The starting design was a nanobody (VHH) with no well-defined position on its target, a polymer-forming cytoskeletal protein from Alphaproteobacteria. Nothing was measured: every structure and outcome here is a computed prediction.

Target sequence: MSEITYISEELVMEGNLDSAGSSVVVAGRFKGELRAKDVLLEANSIFDGNLIADKVTLGGLVKGEVAANTLNVASSAKVEGNLKTNALSIDLGAEVSGSITRIS

Starting nanobody: EVQLLESGGGLVQAGDSLRLSCAASGRINKRLIIGWFRQAPGKEREFVAAILLIIDTTYYADSVKGRFTISRDNAKNTVYLQMNSLKPEDTAIYYCAALFLHYRINPDKPDEWNYWGQGTQVTVSS

Computed backbone of the complex, before any changes:
Amino acid sequence: MSEITYISEELVMEGNLDSAGSSVVVAGRFKGELRAKDVLLEANSIFDGNLIADKVTLGGLVKGEVAANTLNVASSAKVEGNLKTNALSIDLGAEVSGSITRIS
Amino acid sequence: EVQLLESGGGLVQAGDSLRLSCAASGRINKRLIIGWFRQAPGKEREFVAAILLIIDTTYYADSVKGRFTISRDNAKNTVYLQMNSLKPEDTAIYYCAALFLHYRINPDKPDEWNYWGQGTQVTVSS
Repeated sequence: MSEITYISEELVMEGNLDSAGSSVVVAGRFKGELRAKDVLLEANSIFDGNLIADKVTLGGLVKGEVAANTLNVASSAKVEGNLKTNALSIDLGAEVSGSITRIS
Repeated sequence: EVQLLESGGGLVQAGDSLRLSCAASGRINKRLIIGWFRQAPGKEREFVAAILLIIDTTYYADSVKGRFTISRDNAKNTVYLQMNSLKPEDTAIYYCAALFLHYRINPDKPDEWNYWGQGTQVTVSS
């Protein structure tokens, strides 16, 4: 059974988090590498680094690289960097600066 | 506090489908996890399924994967367990449970769950 990791709004984390097969919800600040099955970056979150997962929802401030089979970019998201995905949904209002490519 | 009310239990034949409902009330927010456990006579409570409301991610025990589906109705704070292809070994009291997100949760452990419903009986005859 997979764990669920929640990084609350008041937390600032830096490093490598590998939660393979698990879910991660980030409401606070994370810098580094994050690997998981499913990841949600909440609207007020700040992420700087590399994010690799099966399903990703971006809701906060994102700088760096994101790779996911399914990627949802919420209206609150501000993304600067490179997105790699096979299935993309971008909500009206999202800000994306950088490249979007298919995983191949 | 969170109150949970199950419904939808009953007696069915093997191979049938049944849908359980769990109505949640009280202090509900998006950081709530709602799930189902079951307890057969003489056995400990075992994890069945859960849904993490903030991202709609679902979790299933191996014994029900592919047959059971957990889902929710945002308008009513209601979570459903659709049980298809029921077997006699699925006979149990089914409990709805809830907990709020905190750092590092293992959802298959009953001790992690803070709120419990009264349970609803599901009986699957041969």

Residues are numbered sequentially along each chain, not by an antibody scheme.

## Round 1

Y59→M/Y103→H/D108→N, when placed in the starting design, was predicted to shift binding unfavorably. The mutations replaced tyrosines in CDR2 and CDR3 and removed a negative charge from CDR3. Neither design could be placed reliably on the target, so contacts offered no explanation. The starting design remained the current lead.

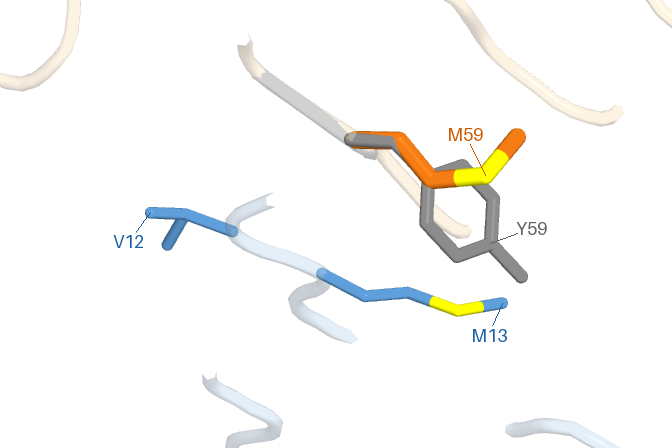
Y59→M near target V12 and M13, with the old binder laid onto the new pose, the old side chain gray, the new one orange and target residues blue. These views use one predicted model apiece and draw its polar contacts as dashes; a bond that most other predictions lack is treated as absent in the text.

## Round 2

Honestly, the I54→Y/L101→R mutant looked like a step backward in the prediction. It traded aliphatic side chains for a bulky ring in CDR2 and a positive charge in CDR3. Its position on the target stayed uncertain, and it was dropped.

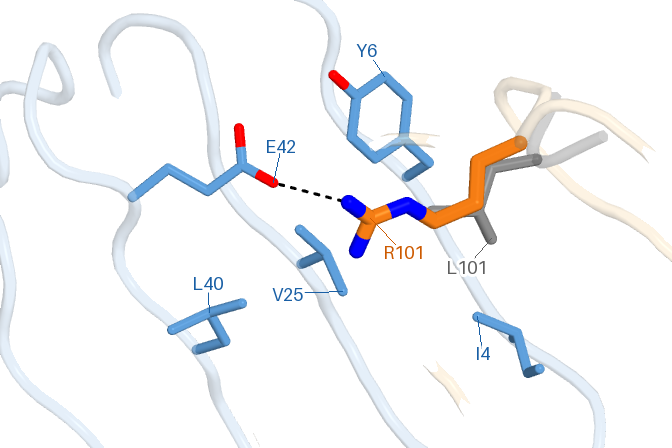
L101→R beside target I4, Y6, V25, L40 and E42.

## Round 3

I55→A/T57→S yielded a binder expected to grip the target less firmly than the current lead. Both mutations trimmed CDR2 side chains, leaving less nonpolar surface to bury, though without a trustworthy pose that was only a possible cause.

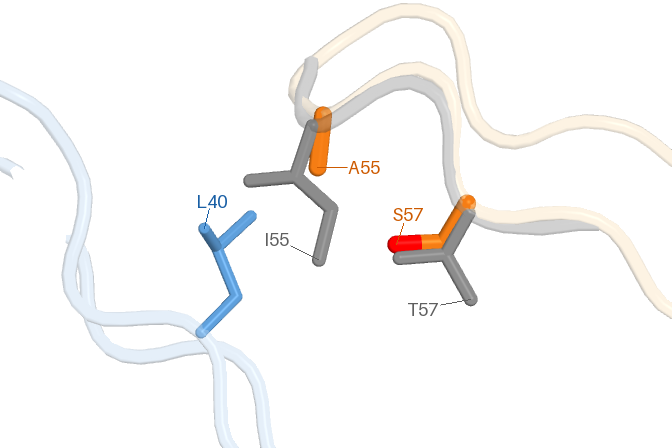
I55→A/T57→S near target L40, with the old binder laid onto the new pose.

## Round 4

Y59→G/R104→I/I105→L, introduced into the current lead, moved predicted binding in an unfavorable direction. CDR2 lost an aromatic ring, while CDR3 lost a positive charge and changed the branching of the next side chain. No clear binding mode emerged.

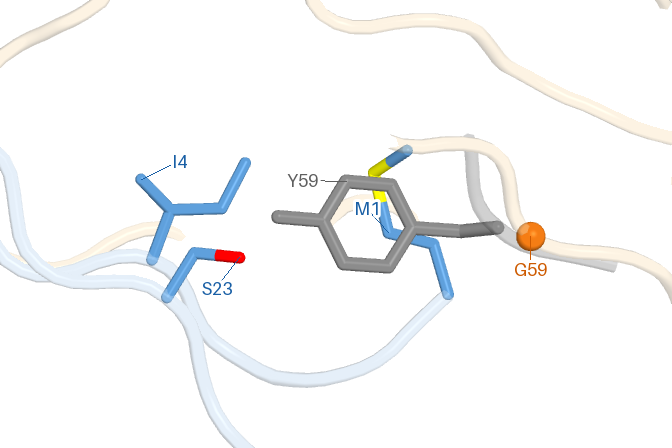
Y59→G beside target M1, I4 and S23.

## Round 5

The I33→M/P107→R mutant looked like a setback as modelled. It put a more flexible side chain in CDR1 and swapped a rigid CDR3 proline for a long, charged residue. The complex was too uncertain to show which mattered.

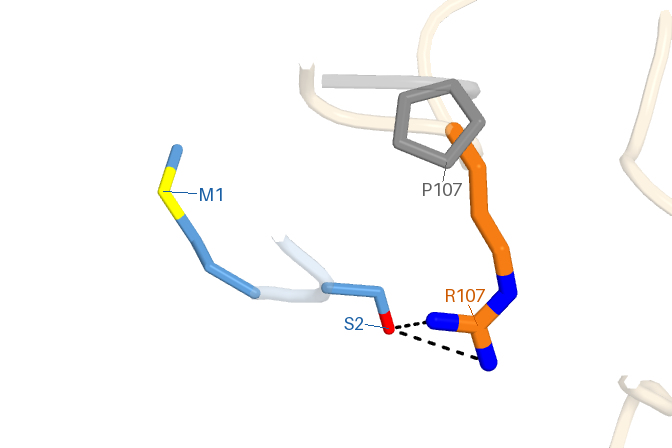
P107→R beside target M1 and S2.

## Round 6

T57→I/Y103→D gave a binder predicted to hold the target less firmly than the current lead. CDR2 became more hydrophobic, and an acid replaced a ring in CDR3. Again there were no dependable contacts to interpret.

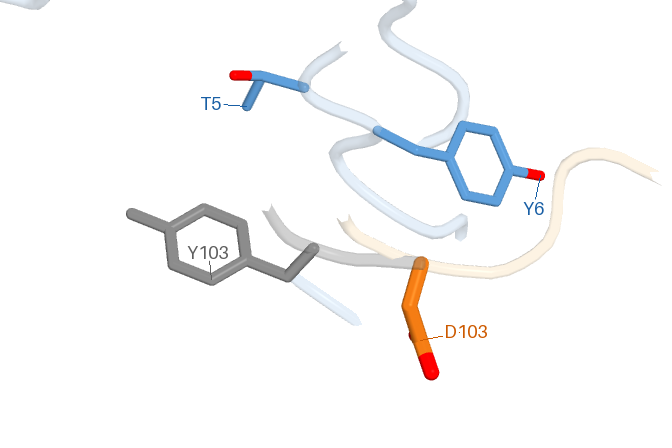
Y103→D beside target T5 and Y6.

## Round 7

L101→T/Y103→L/D108→N, when placed in the current lead, shifted computed binding unfavorably. The mutations all fell in CDR3, making position 101 more polar, 103 aliphatic and 108 neutral. The pose remained unresolved, and the starting design stayed in the lead.

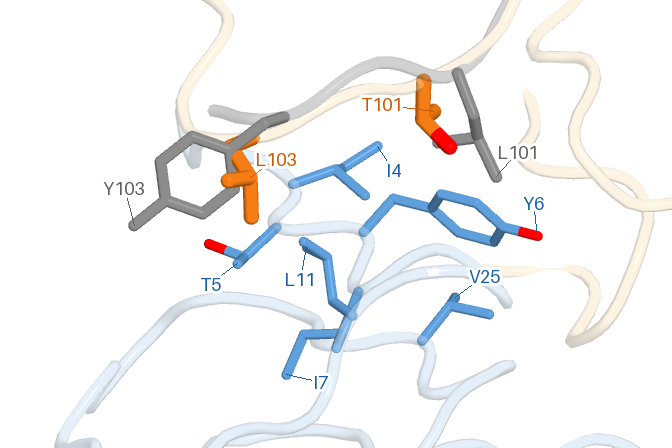
L101→T/Y103→L among target I4, T5, Y6, I7, L11 and V25.

## Round 8

Honestly, the I55→M/I105→T mutant looked like a large improvement in the prediction, and it became the current lead. Where its parent had no settled position, this nanobody sat against the target's N-terminal strand and the strands nearby. In CDR2, M55 packed against target V25, D38, V39 and L40. In CDR3, T105 formed a backbone-to-backbone hydrogen bond with target I4.

Methionine is longer and more flexible than isoleucine, which may have let it settle into that largely hydrophobic patch. The bond at 105 required no particular side chain, but the mutations arrived together, so neither could take sole credit.

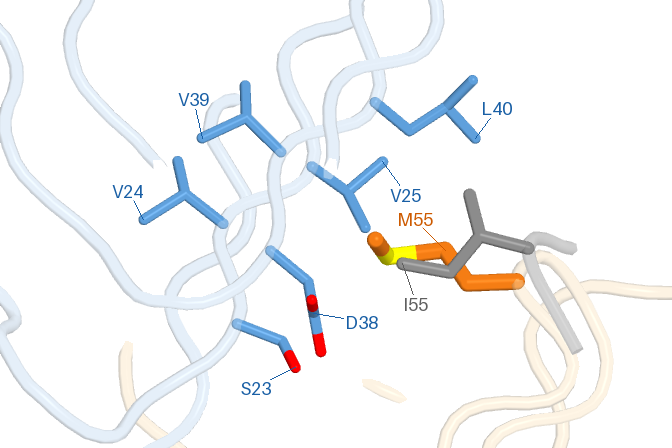
I55→M among target S23, V24, V25, D38, V39 and L40.

## Round 9

L52→W/L101→W/P107→F yielded a binder expected to grip far less firmly than the current lead. In the lead, CDR2 residue L52 only grazed target I4, S23 and V25. In CDR3, L101 rested on target I4, Y6 and V25, and P107 on target M1 and I4. With the aromatic replacements the defined pose disappeared, perhaps because the large rings crowded this surface.

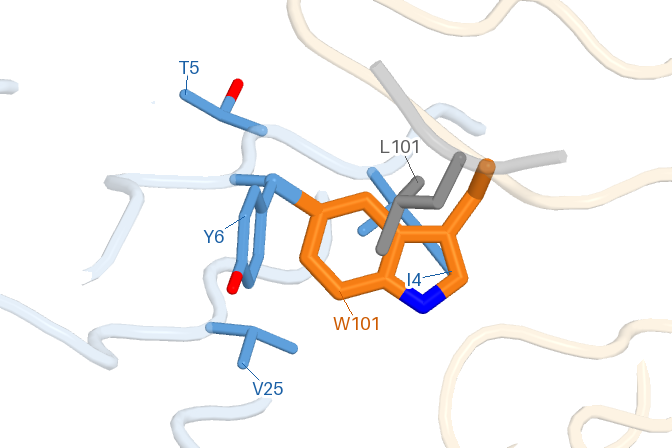
L101→W beside target I4, T5, Y6 and V25.

## Round 10

L101→A/P107→T/D108→E, placed in the current lead, shifted predicted binding sharply for the worse. A101 still touched target Y6 but no longer reached I4 or V25. T107 kept proline's contact with target I4, gave up M1 and hydrogen-bonded to the S2 backbone. E108 stayed against target M1 and added a bond to its backbone.

Elsewhere, binder I33 and L52 gained packing against target I4, and binder Y59 against target S2. However, binder R31 lost its hydrogen bond to target Y6 and its salt bridge to E42, and framework F47 left target M1. The new contacts apparently could not offset the losses.

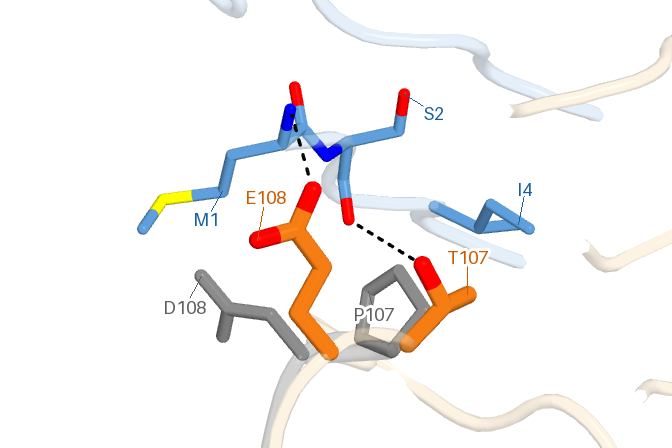
P107→T/D108→E beside target M1, S2 and I4.

## Round 11

The L52→F/L101→R/Y103→R mutant looked like a long step backward as modelled. The lead's Y103 had lain against target T5 and paired its backbone with Y6, whereas the mutant could not be placed reliably. A charge at 101 plausibly suited the nonpolar patch of target I4, Y6 and V25 poorly, although the other mutations may have contributed.

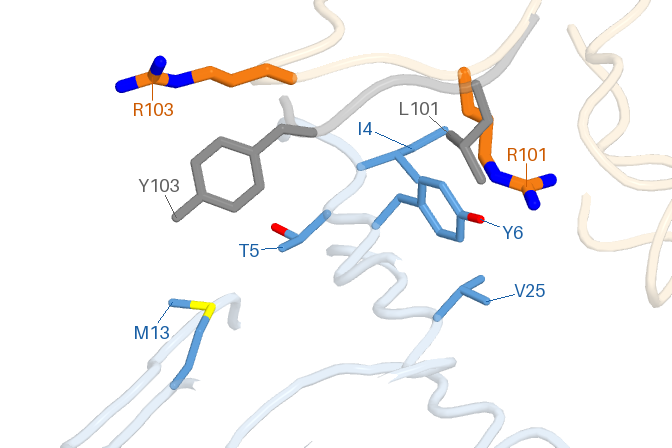
Y103→R/L101→R near target I4, T5, Y6, M13 and V25, with the variant laid onto the earlier pose.

## Round 12

Y103→I/T105→K/P107→T produced a binder predicted to grip much less firmly than the current lead. The original residues ran along the target's N-terminal segment, with backbone bonds to Y6 and I4 and packing against T5, I4 and M1. The mutant had no settled pose. Changing these side chains together may have disturbed the strand pairing, but the contacts did not show how.

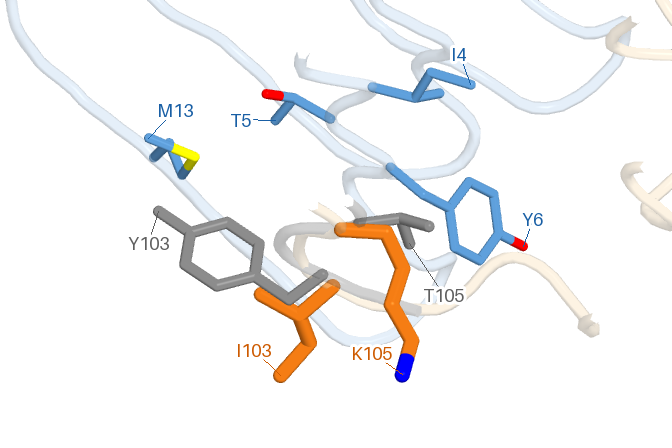
Y103→I/T105→K beside target I4, T5, Y6 and M13.

## Round 13

R104→T/T105→I, when placed in the current lead, was predicted to shift binding unfavorably. T104 kept arginine's packing against target E3, and added contact with T5 and a hydrogen bond to the Y6 backbone. I105 retained the backbone bond to target I4 and also packed against it.

Farther away, binder M55 and T57 gained hydrogen bonds to target K55 and D38, respectively. Yet binder I54 and M55 both lost contact with target V25, and binder K30 lost its salt bridge to target E42. Those distant losses may have outweighed the gains, and the round 8 design stayed in the lead.

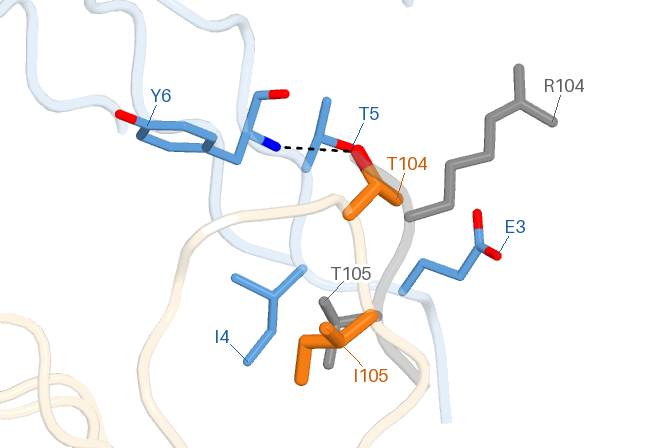
R104→T/T105→I along target E3, I4, T5 and Y6.

## Round 14

Honestly, the R31→Q/Y59→N/L101→N mutant looked like a major setback in the prediction. In CDR1, R31 had packed against and hydrogen-bonded to target Y6 while forming a salt bridge with E42. Binder Y59 had covered target M1 and I4 and bonded to S23. No reliable pose survived. The amides probably could not replace the charge at 31, the ring at 59 or the hydrophobic surface at 101, though these effects were not separated.

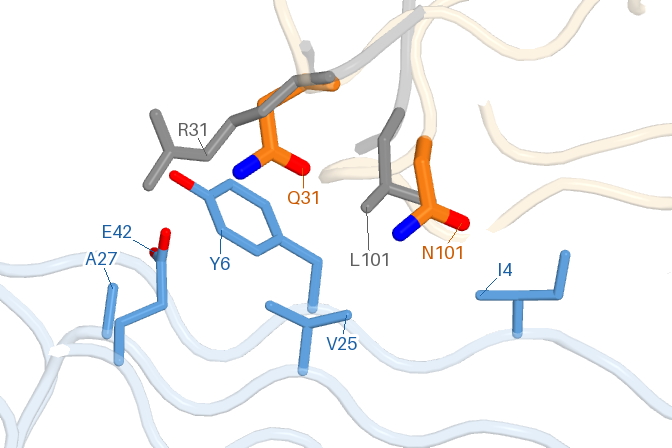
R31→Q/L101→N near target I4, Y6, V25, A27 and E42, with the variant laid onto the earlier pose.

## Round 15

T57→K/T105→I/P107→A yielded a binder expected to grip more firmly than the current lead, which it replaced. T57 had only brushed target S23 and D38, whereas the longer, positive K57 lay against D38 and formed a salt bridge with it. I105 restored the starting residue and kept the backbone bond to target I4. A107 exchanged proline's packing against target M1 and I4 for a backbone bond with S2.

Binder L52 gained contact with target I4, and binder Y59 traded target M1 for S2. Packing was lost between binder L101 and target I4, and between binder R104 and target E3. The salt bridge and a backbone freed from proline were both plausible sources of the gain.

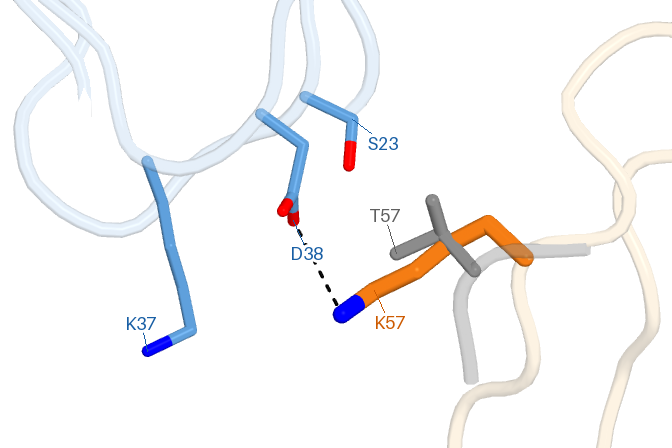
T57→K beside target S23, K37 and D38.

## Round 16

R31→K/Y103→G/D108→A, placed in the current lead, shifted predicted binding favorably, and the mutations were carried forward. K31 preserved the packing and hydrogen bond with target Y6, but its salt bridge went to E9 instead of E42. G103 gave up tyrosine's contacts with target T5 and L11 while keeping the backbone bond to Y6, suggesting that the ring was dispensable here. A108 packed against target M1, where aspartate had bonded to S2, and binder L101 gained packing against target V25. No mutation's share was isolated.

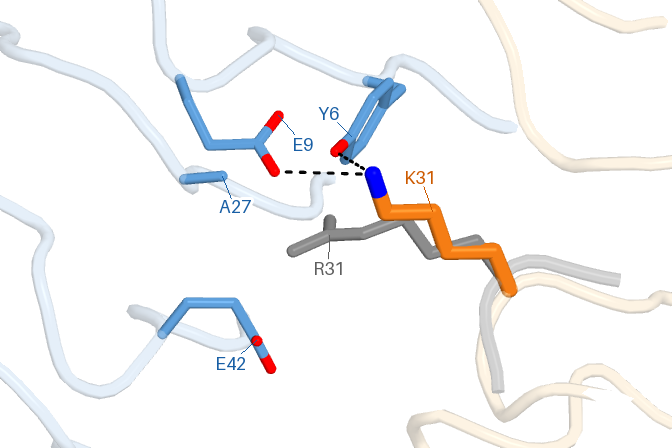
R31→K among target Y6, E9, A27 and E42.

## Round 17

The L52→V/Y59→F/L101→T mutant looked like a large step backward from the current lead as modelled. Binder L52 had packed against target I4, and binder L101 against target Y6 and V25. Binder Y59 had rested on target S2 and I4 and hydrogen-bonded to S23. The mutant lost its defined pose, possibly because shortening the leucines and removing the tyrosine hydroxyl weakened neighboring contacts at once.

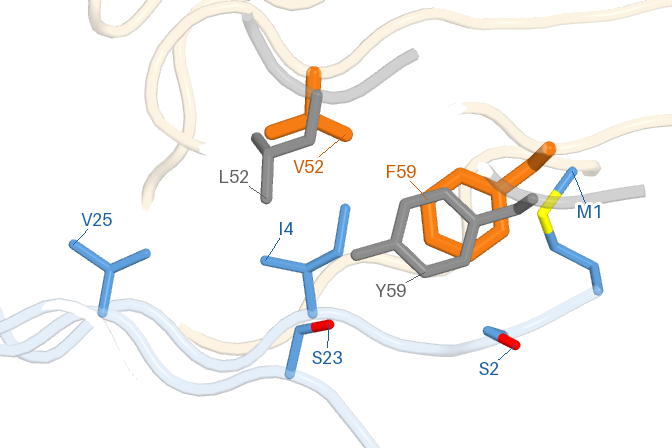
Y59→F/L52→V near target M1, S2, I4, S23 and V25.

## The final design and what the target wants

The best design came from round 16 and was predicted to bind far better than the start, with a confidently modelled interface. Its net mutations were R31→K/I55→M/T57→K/Y103→G/P107→A/D108→A.

Final nanobody: EVQLLESGGGLVQAGDSLRLSCAASGRINKKLIIGWFRQAPGKEREFVAAILLIMDKTYYADSVKGRFTISRDNAKNTVYLQMNSLKPEDTAIYYCAALFLHGRINAAKPDEWNYWGQGTQVTVSS

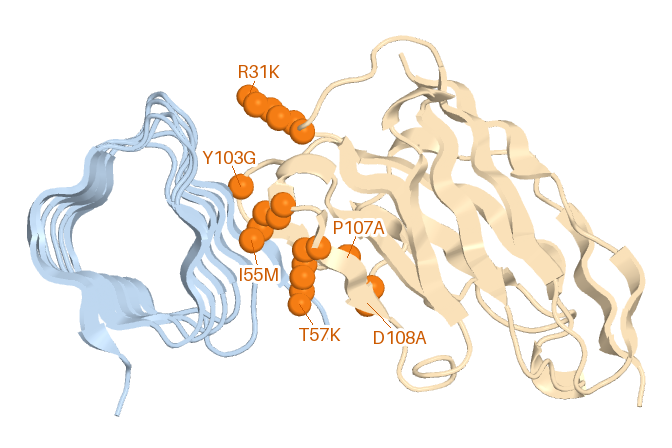
The whole final complex, with the target pale blue, the binder pale orange and side chains that differ from the start as orange spheres.

The predictions favored medium-sized hydrophobic side chains over the patch formed by target I4, Y6, V25, V39 and L40, supplied by binder L52, I54, M55 and L101. Binder Y59 added a ring against target I4 and a hydrogen bond to S23, while binder F47 and A108 covered target M1. Around this core, they favored positive side chains facing the target's acids: binder K30, K31, K57 and R104 paired with target E42, E9, D38 and E3, respectively. They also favored a CDR3 backbone running along the target's N-terminal strand, with binder 103 bonded to Y6 and 105 to I4, and small residues sufficing at 103, 107 and 108.

The predictions disfavored every variant that replaced binder L52, Y59, L101 or R104, including those that made position 101 tiny, polar, charged or aromatic. Because mutations always came in groups, these are positions to preserve first and to test singly.